Biochemist: The target is bacterial NADH-quinone oxidoreductase subunit E.

Target sequence: MSPETIHRQVADIIDQHRQKPGALLPILHAIQDTLGFVPPESVFQIALALNRSRAEVHGVITFYHHFRTTPPADHVIQVCRAEACQSMGSDQLVDHVSRRVATCRAGQFDVHPVYCLGLCASAPAMMIDDTLHARVSPQKFDQLVDRLEAHS

Starting nanobody sequence: EVQLVESGGGLVQPGGSLRLSCAASGFTFSDYPMAWYRQAPGKGRELVASIFTSGGAFYADSVKGRFTISRDNAKNTLYLQMNSLRPEDTAVYYCAAVDPYHYGSYNEADYWGQGTLVTVSS

Backbone model:
Amino acid sequence: MSPETIHRQVADIIDQHRQKPGALLPILHAIQDTLGFVPPESVFQIALALNRSRAEVHGVITFYHHFRTTPPADHVIQVCRAEACQSMGSDQLVDHVSRRVATCRAGQFDVHPVYCLGLCASAPAMMIDDTLHARVSPQKFDQLVDRLEAHS
Amino acid sequence: EVQLVESGGGLVQPGGSLRLSCAASGFTFSDYPMAWYRQAPGKGRELVASIFTSGGAFYADSVKGRFTISRDNAKNTLYLQMNSLRPEDTAVYYCAAVDPYHYGSYNEADYWGQGTLVTVSS
């Protein structure tokens, strides 16, 4: 997304909310919902529009740990770490996933543990973006990543 | 060393025009939002206009439609075209640069020029 498009989207969001009491927090939520993060330059843009300091805007962003100031990864991988999944070899899968993702472009994948996906009977399980995958072997994982790299 | 050097100030009659320039050095100019601030005698410093790395601009209500901010990244220069000048525009005008990643500053901007005086008087 171009800097010009980001600037315009932030400006539009500000205009939609600036008349509300306490507009800063709704603006920040709307920016993150729309863009996936709060771009650093938008802090200055918000501050100017609301007649607040950059420090005040940034302080709200950091106080509410929900907000992020860097783009989210293109794909999010959630590997199940529940005890039932661990007994089925998920620790070995986590090691493999970490090594495979390290060979990809920075920012392409983000890997998180999760402790319940509801698929313990089909372990090892993971979620990639919004899709659940059961009985994930290292080979199956590599095929899934190869497809995502090809389409990115 | 970061340097911002303003020029183009002077004495002008109401309704007149001036063009301010700010020569920048010591940093990658195209990576920084830039702004003009002004300070009238006995008053606080106020934002006049800003221009983002995207080229988008913001103007204080008091100058909208009269002032135009622009930048030339090839020349590392920031401009302010001031038209339809009024006595209340009399101030020292400061060029400023904003580091979008430096949030902890107590100042509105991270780098400041020395200022150039604009006097609007008949």

None of these binders has been made or tested, so every structure and binding effect is a prediction. What does V98Y do?

Structural biologist: Predicted binding is much weaker. Val98, in the binder's CDR3, rests against the target's Phe44 and Arg54. With tyrosine there is no reliable model of the complex, perhaps because the ring is too large for that space. The starting design remains the template.

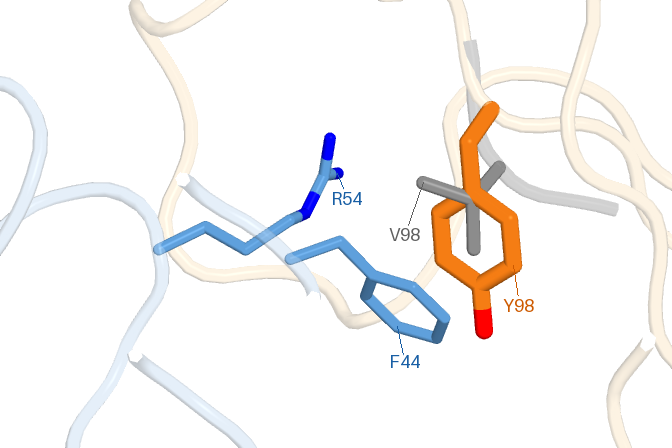
V98Y, with the old side chain in gray, the new one in orange and target residues Phe44 and Arg54 in blue. Each close-up shows one of several predicted models, with close polar atoms joined by dashes; a bond that most other predictions lack is treated as absent in the text.

Biochemist: What about F52L, in CDR2?

Structural biologist: The calculation strongly disfavors it. The binder's Phe52 touches target residues His7, Glu41, Phe44, Gln45 and Leu48, and the leucine variant cannot be placed with confidence. Leucine is also hydrophobic, so this template may depend on the ring's breadth.

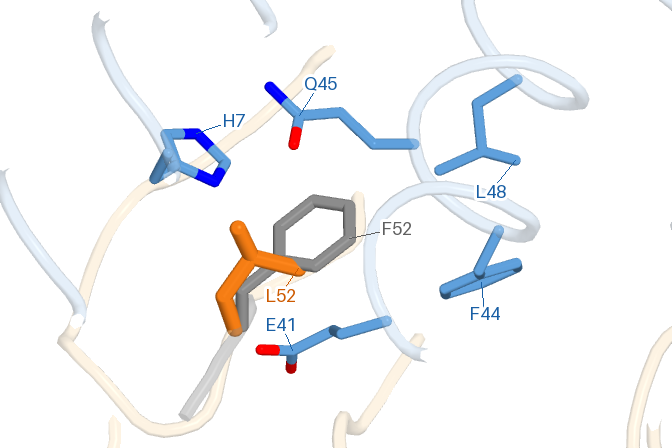
F52L laid onto the template's pose, with target residues His7, Glu41, Phe44, Gln45 and Leu48.

Biochemist: And F52L+P100K?

Structural biologist: Predicted affinity is far lower than the template's. Besides the ring, this removes CDR3's Pro100, which lies against the target's Glu41, and no dependable pose emerges. Since F52L does that alone, the lysine's effect is unclear.

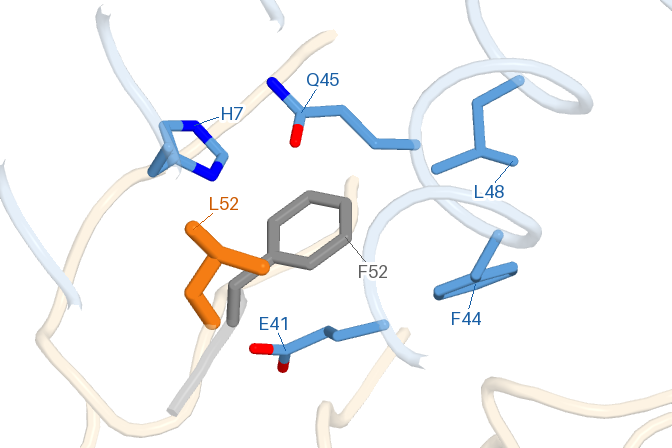
The F52L change of F52L+P100K, overlaid on the template's pose near target residues His7, Phe44 and Gln45.

Biochemist: How does F52L+N107Q compare?

Structural biologist: It is heavily disfavored by the calculation. Asn107 in CDR3 only grazes the target's Arg54. Lengthening it to glutamine alongside F52L still leaves the binding arrangement uncertain.

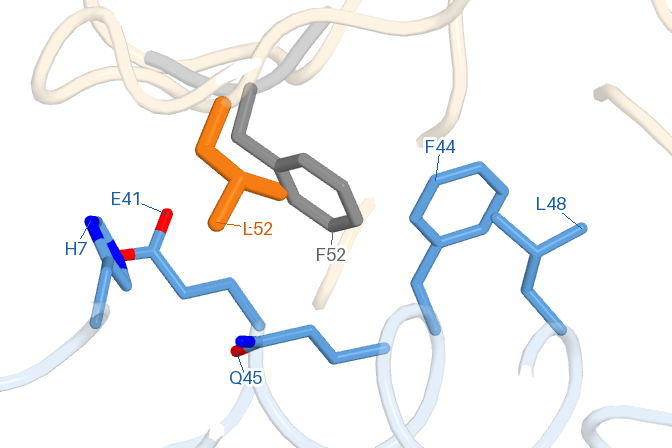
The F52L change of F52L+N107Q, with target residues His7, Glu41, Phe44, Gln45 and Leu48.

Biochemist: What happens with T53Y+A57R, both in CDR2?

Structural biologist: Predicted binding is far weaker. The binder's Thr53 hydrogen-bonds to the target's Glu41 through backbone and side chain, while its Ala57 hardly reaches the target's His7. The variant has no trustworthy pose. Either larger side chain could crowd the interface, and their effects cannot be separated.

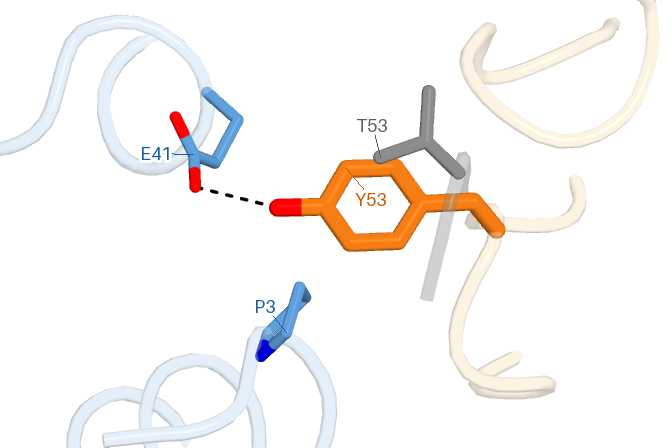
The T53Y change, with target residues Pro3 and Glu41.

Biochemist: What does G56T give?

Structural biologist: Predicted affinity is about the same. Gly56 in CDR2 just brushes the target's His7, and threonine makes fuller contact, but the binder's Phe58 loses touch with the target's Ala49. Gain and loss may cancel, and the template keeps glycine.

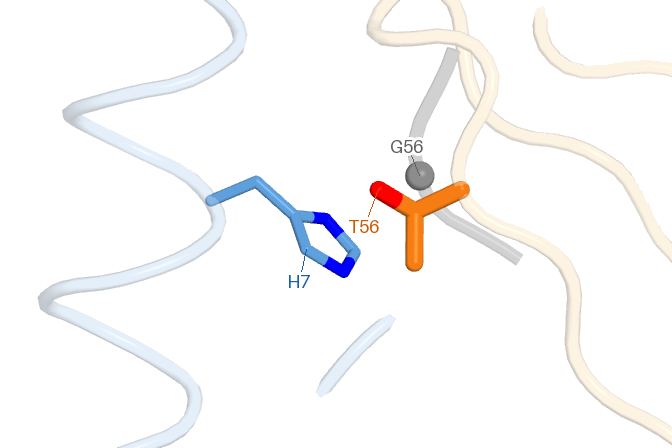
G56T beside the target's His7.

Biochemist: And H102W, in CDR3?

Structural biologist: That variant has much lower predicted affinity. The binder's His102 makes a backbone hydrogen bond with the target's Arg54, and with tryptophan the complex is no longer modelled confidently. A backbone bond depends on loop shape, which the bulky indole may disturb.

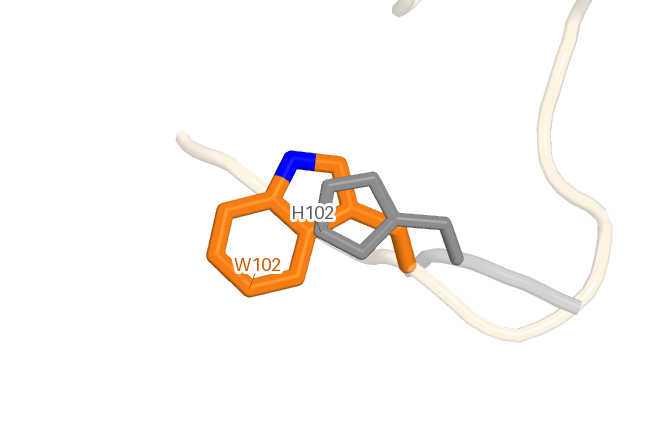
Close-up of the binder's H102W change.

Biochemist: How does P33F+Y106D fare?

Structural biologist: Predicted binding is stronger, and this becomes the template. In CDR1, Phe33 meets the target's Glu41 and Phe44 as proline does, possibly covering them better. Position 106 in CDR3 has no lasting target contact as tyrosine or aspartate.

Contacts around the target's Glu41 also shift: the binder's Tyr101 now touches it and hydrogen-bonds to it, while Phe52 loses its contact and Thr53 its hydrogen bonds. The changes come together, so neither can take the credit alone.

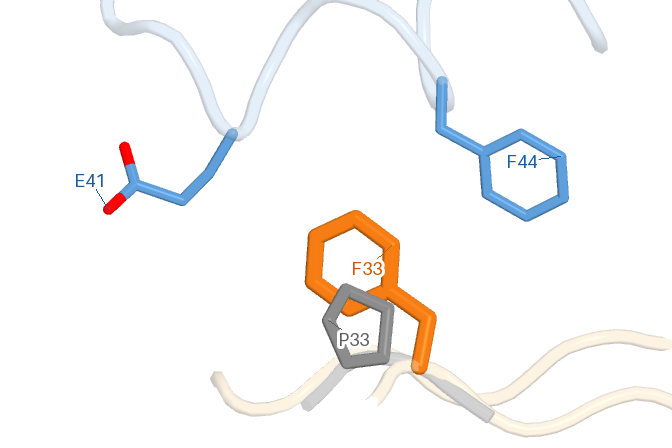
The P33F change, with target residues Glu41 and Phe44.

Biochemist: What does G56Y do on that template?

Structural biologist: The calculation favors it, so it is carried forward. Where glycine scarcely reaches the target's His7, the binder's Tyr56 lies against both His7 and Arg8. A broad ring plausibly suits the flat imidazole and long arginine side chain on this helix, enough to outweigh losing the hydrogen bond from the binder's Tyr101 to the target's Glu41.

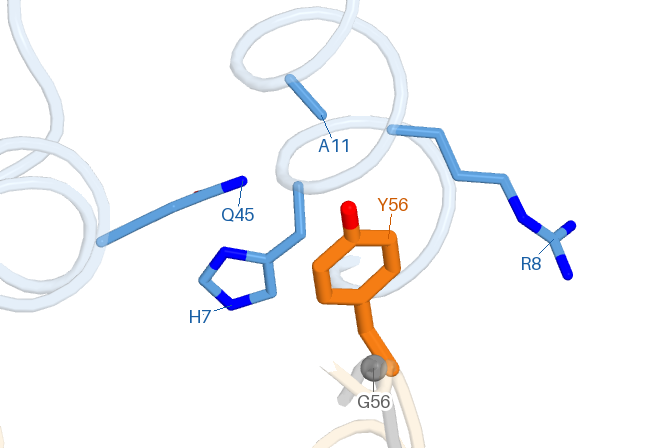
G56Y, with target residues His7, Arg8, Ala11 and Gln45.

Biochemist: And Y56V at the same position?

Structural biologist: Predicted affinity is much lower. Valine still touches the target's His7 and Arg8 and adds Glu4. Elsewhere, the binder's Phe58 gains the target's Gln45, but its Phe52 loses the target's Phe44. Touching the same residues seems insufficient: like threonine, this short, branched side chain apparently cannot supply what the ring does.

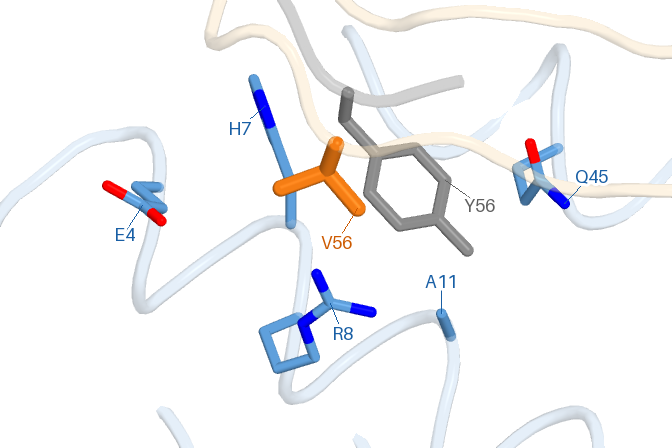
Y56V, with target residues Glu4, His7, Arg8, Ala11 and Gln45.

Biochemist: What about F58I, in CDR2?

Structural biologist: Predicted binding is essentially unchanged. Isoleucine keeps the contact with the target's Leu48 and gives up Ala49, while the binder's Tyr56 picks up the target's Glu4. A hydrophobic side chain without a ring appears adequate here, though the template retains Phe58.

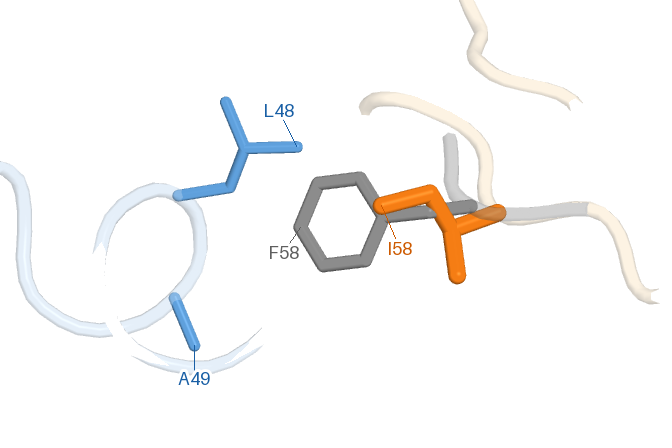
F58I, with target residues Leu48 and Ala49.

Biochemist: How does V98D come out?

Structural biologist: It is strongly disfavored by the calculation. Aspartate stays against the target's Phe44 and turns valine's contact with Arg54 into a salt bridge. However, the binder's Asp110 loses its own salt bridge to that arginine, and Asn107 its backbone hydrogen bond, although Glu108 gains one. The binder's Ser54 also leaves the target's Glu4, while its Phe52 gains the target's Leu48.

The new charge probably displaces existing partners of the arginine and is costly to bury beside a phenyl ring. Together with V98Y, this suggests a place for something small and nonpolar.

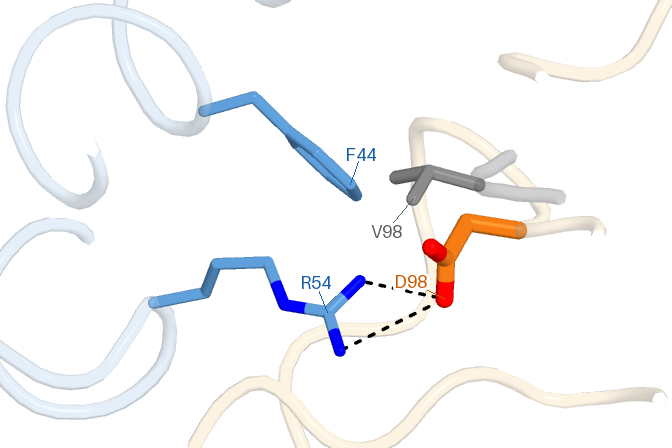
V98D, with target residues Phe44 and Arg54.

Biochemist: What is the effect of N107E?

Structural biologist: Predicted binding is weaker. Glutamate keeps the backbone hydrogen bond that the binder's Asn107 makes with the target's Arg54, and the binder's Ser105 gains a hydrogen bond to that arginine. But the binder's Tyr103 loses its hydrogen bond to the backbone of the target's Pro40, so the added charge may shift CDR3 unfavorably.

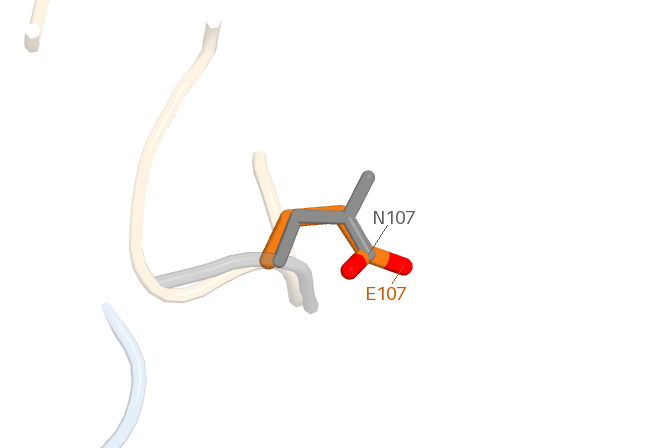
Close-up of the binder's N107E change.

Biochemist: And F52T+F58M?

Structural biologist: The pair lowers predicted affinity. The binder's Phe52 touches the target's His7, Phe44 and Gln45, whereas threonine keeps only His7, adding a hydrogen bond to it. Methionine at binder position 58 trades the target's Leu48 and Ala49 for Gln45. Lost hydrophobic contact is a likely cause, but neither change is isolated.

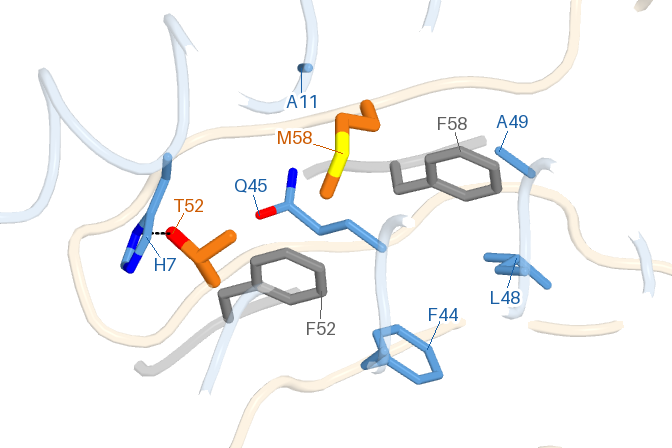
F52T+F58M, with target residues His7, Ala11, Phe44, Gln45, Leu48 and Ala49.

Biochemist: What does F52L do on the present template?

Structural biologist: Predicted affinity is higher, and the variant becomes the template. Leucine keeps the ring's contacts with the target's His7, Phe44 and Gln45. The binder's Ser50 gains contact with the target's Phe44, and its Ser54 with the target's His7, as though the smaller side chain lets CDR2 settle closer.

The same change is strongly disfavored in the starting design. Phe33 or Tyr56 may now supply support that otherwise rests on Phe52, but the variants do not show which of the carried changes matters.

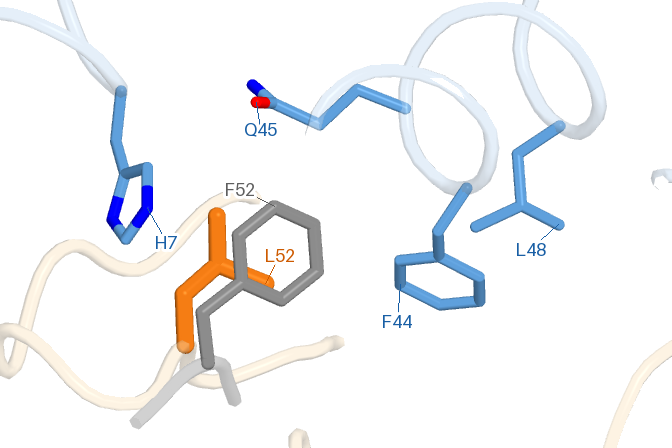
F52L, with target residues His7, Phe44, Gln45 and Leu48.

Biochemist: What about P100K by itself?

Structural biologist: It makes predicted binding much weaker. The binder's Pro100 sits against the target's Glu41, and although lysine could in principle pair with that acid, the variant has no reliable pose. Proline's rigidity may be holding CDR3 in shape.

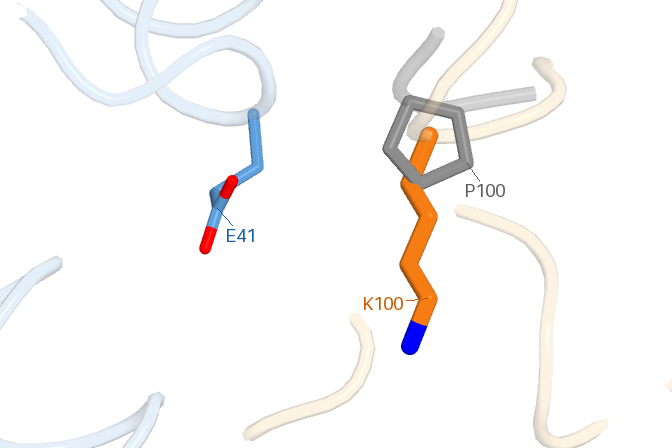
P100K beside the target's Glu41.

Biochemist: Which design ranks best overall?

Structural biologist: The one carrying P33F+F52L+G56Y+Y106D. Its predicted binding is far stronger than the starting design's, and its interface is modelled with confidence.

Final sequence: EVQLVESGGGLVQPGGSLRLSCAASGFTFSDYFMAWYRQAPGKGRELVASILTSGYAFYADSVKGRFTISRDNAKNTLYLQMNSLRPEDTAVYYCAAVDPYHYGSDNEADYWGQGTLVTVSS

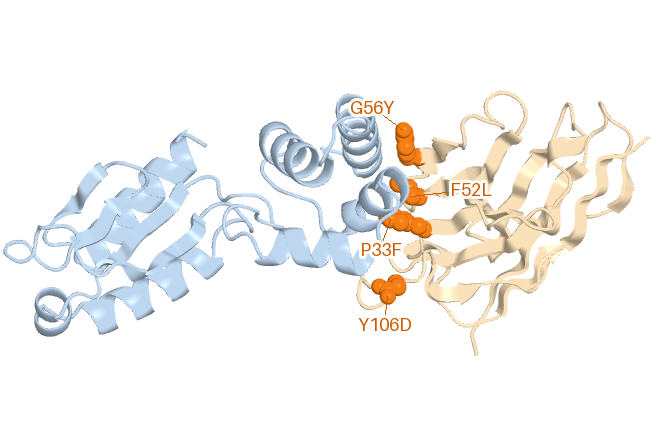
The whole final complex, with the target pale blue, the binder pale orange and side chains that differ from the start as orange spheres.

Biochemist: So what does this target want from a binder?

Structural biologist: The predictions favor hydrophobic cover for the target helix bearing Phe44 and Leu48. The binder provides it with Phe33, favored together with Asp106, a compact Val98, framework Leu47, and phenylalanine or isoleucine at 58. Position 52 suits a hydrophobic residue: phenylalanine in the starting design, leucine once the other changes are present. At 56, tyrosine is favored against the target's His7 and Arg8.

They also favor preserving how CDR3 holds the target's Arg54, through a salt bridge from Asp110 and backbone hydrogen bonds from His102 and Asn107, while the binder's Tyr101 and Tyr103 lie against the target's Pro40. In the binder, they argue against added bulk at 98 or 102, new charges at 98, 100 or 107, valine at 56, and the pairs T53Y+A57R and F52T+F58M.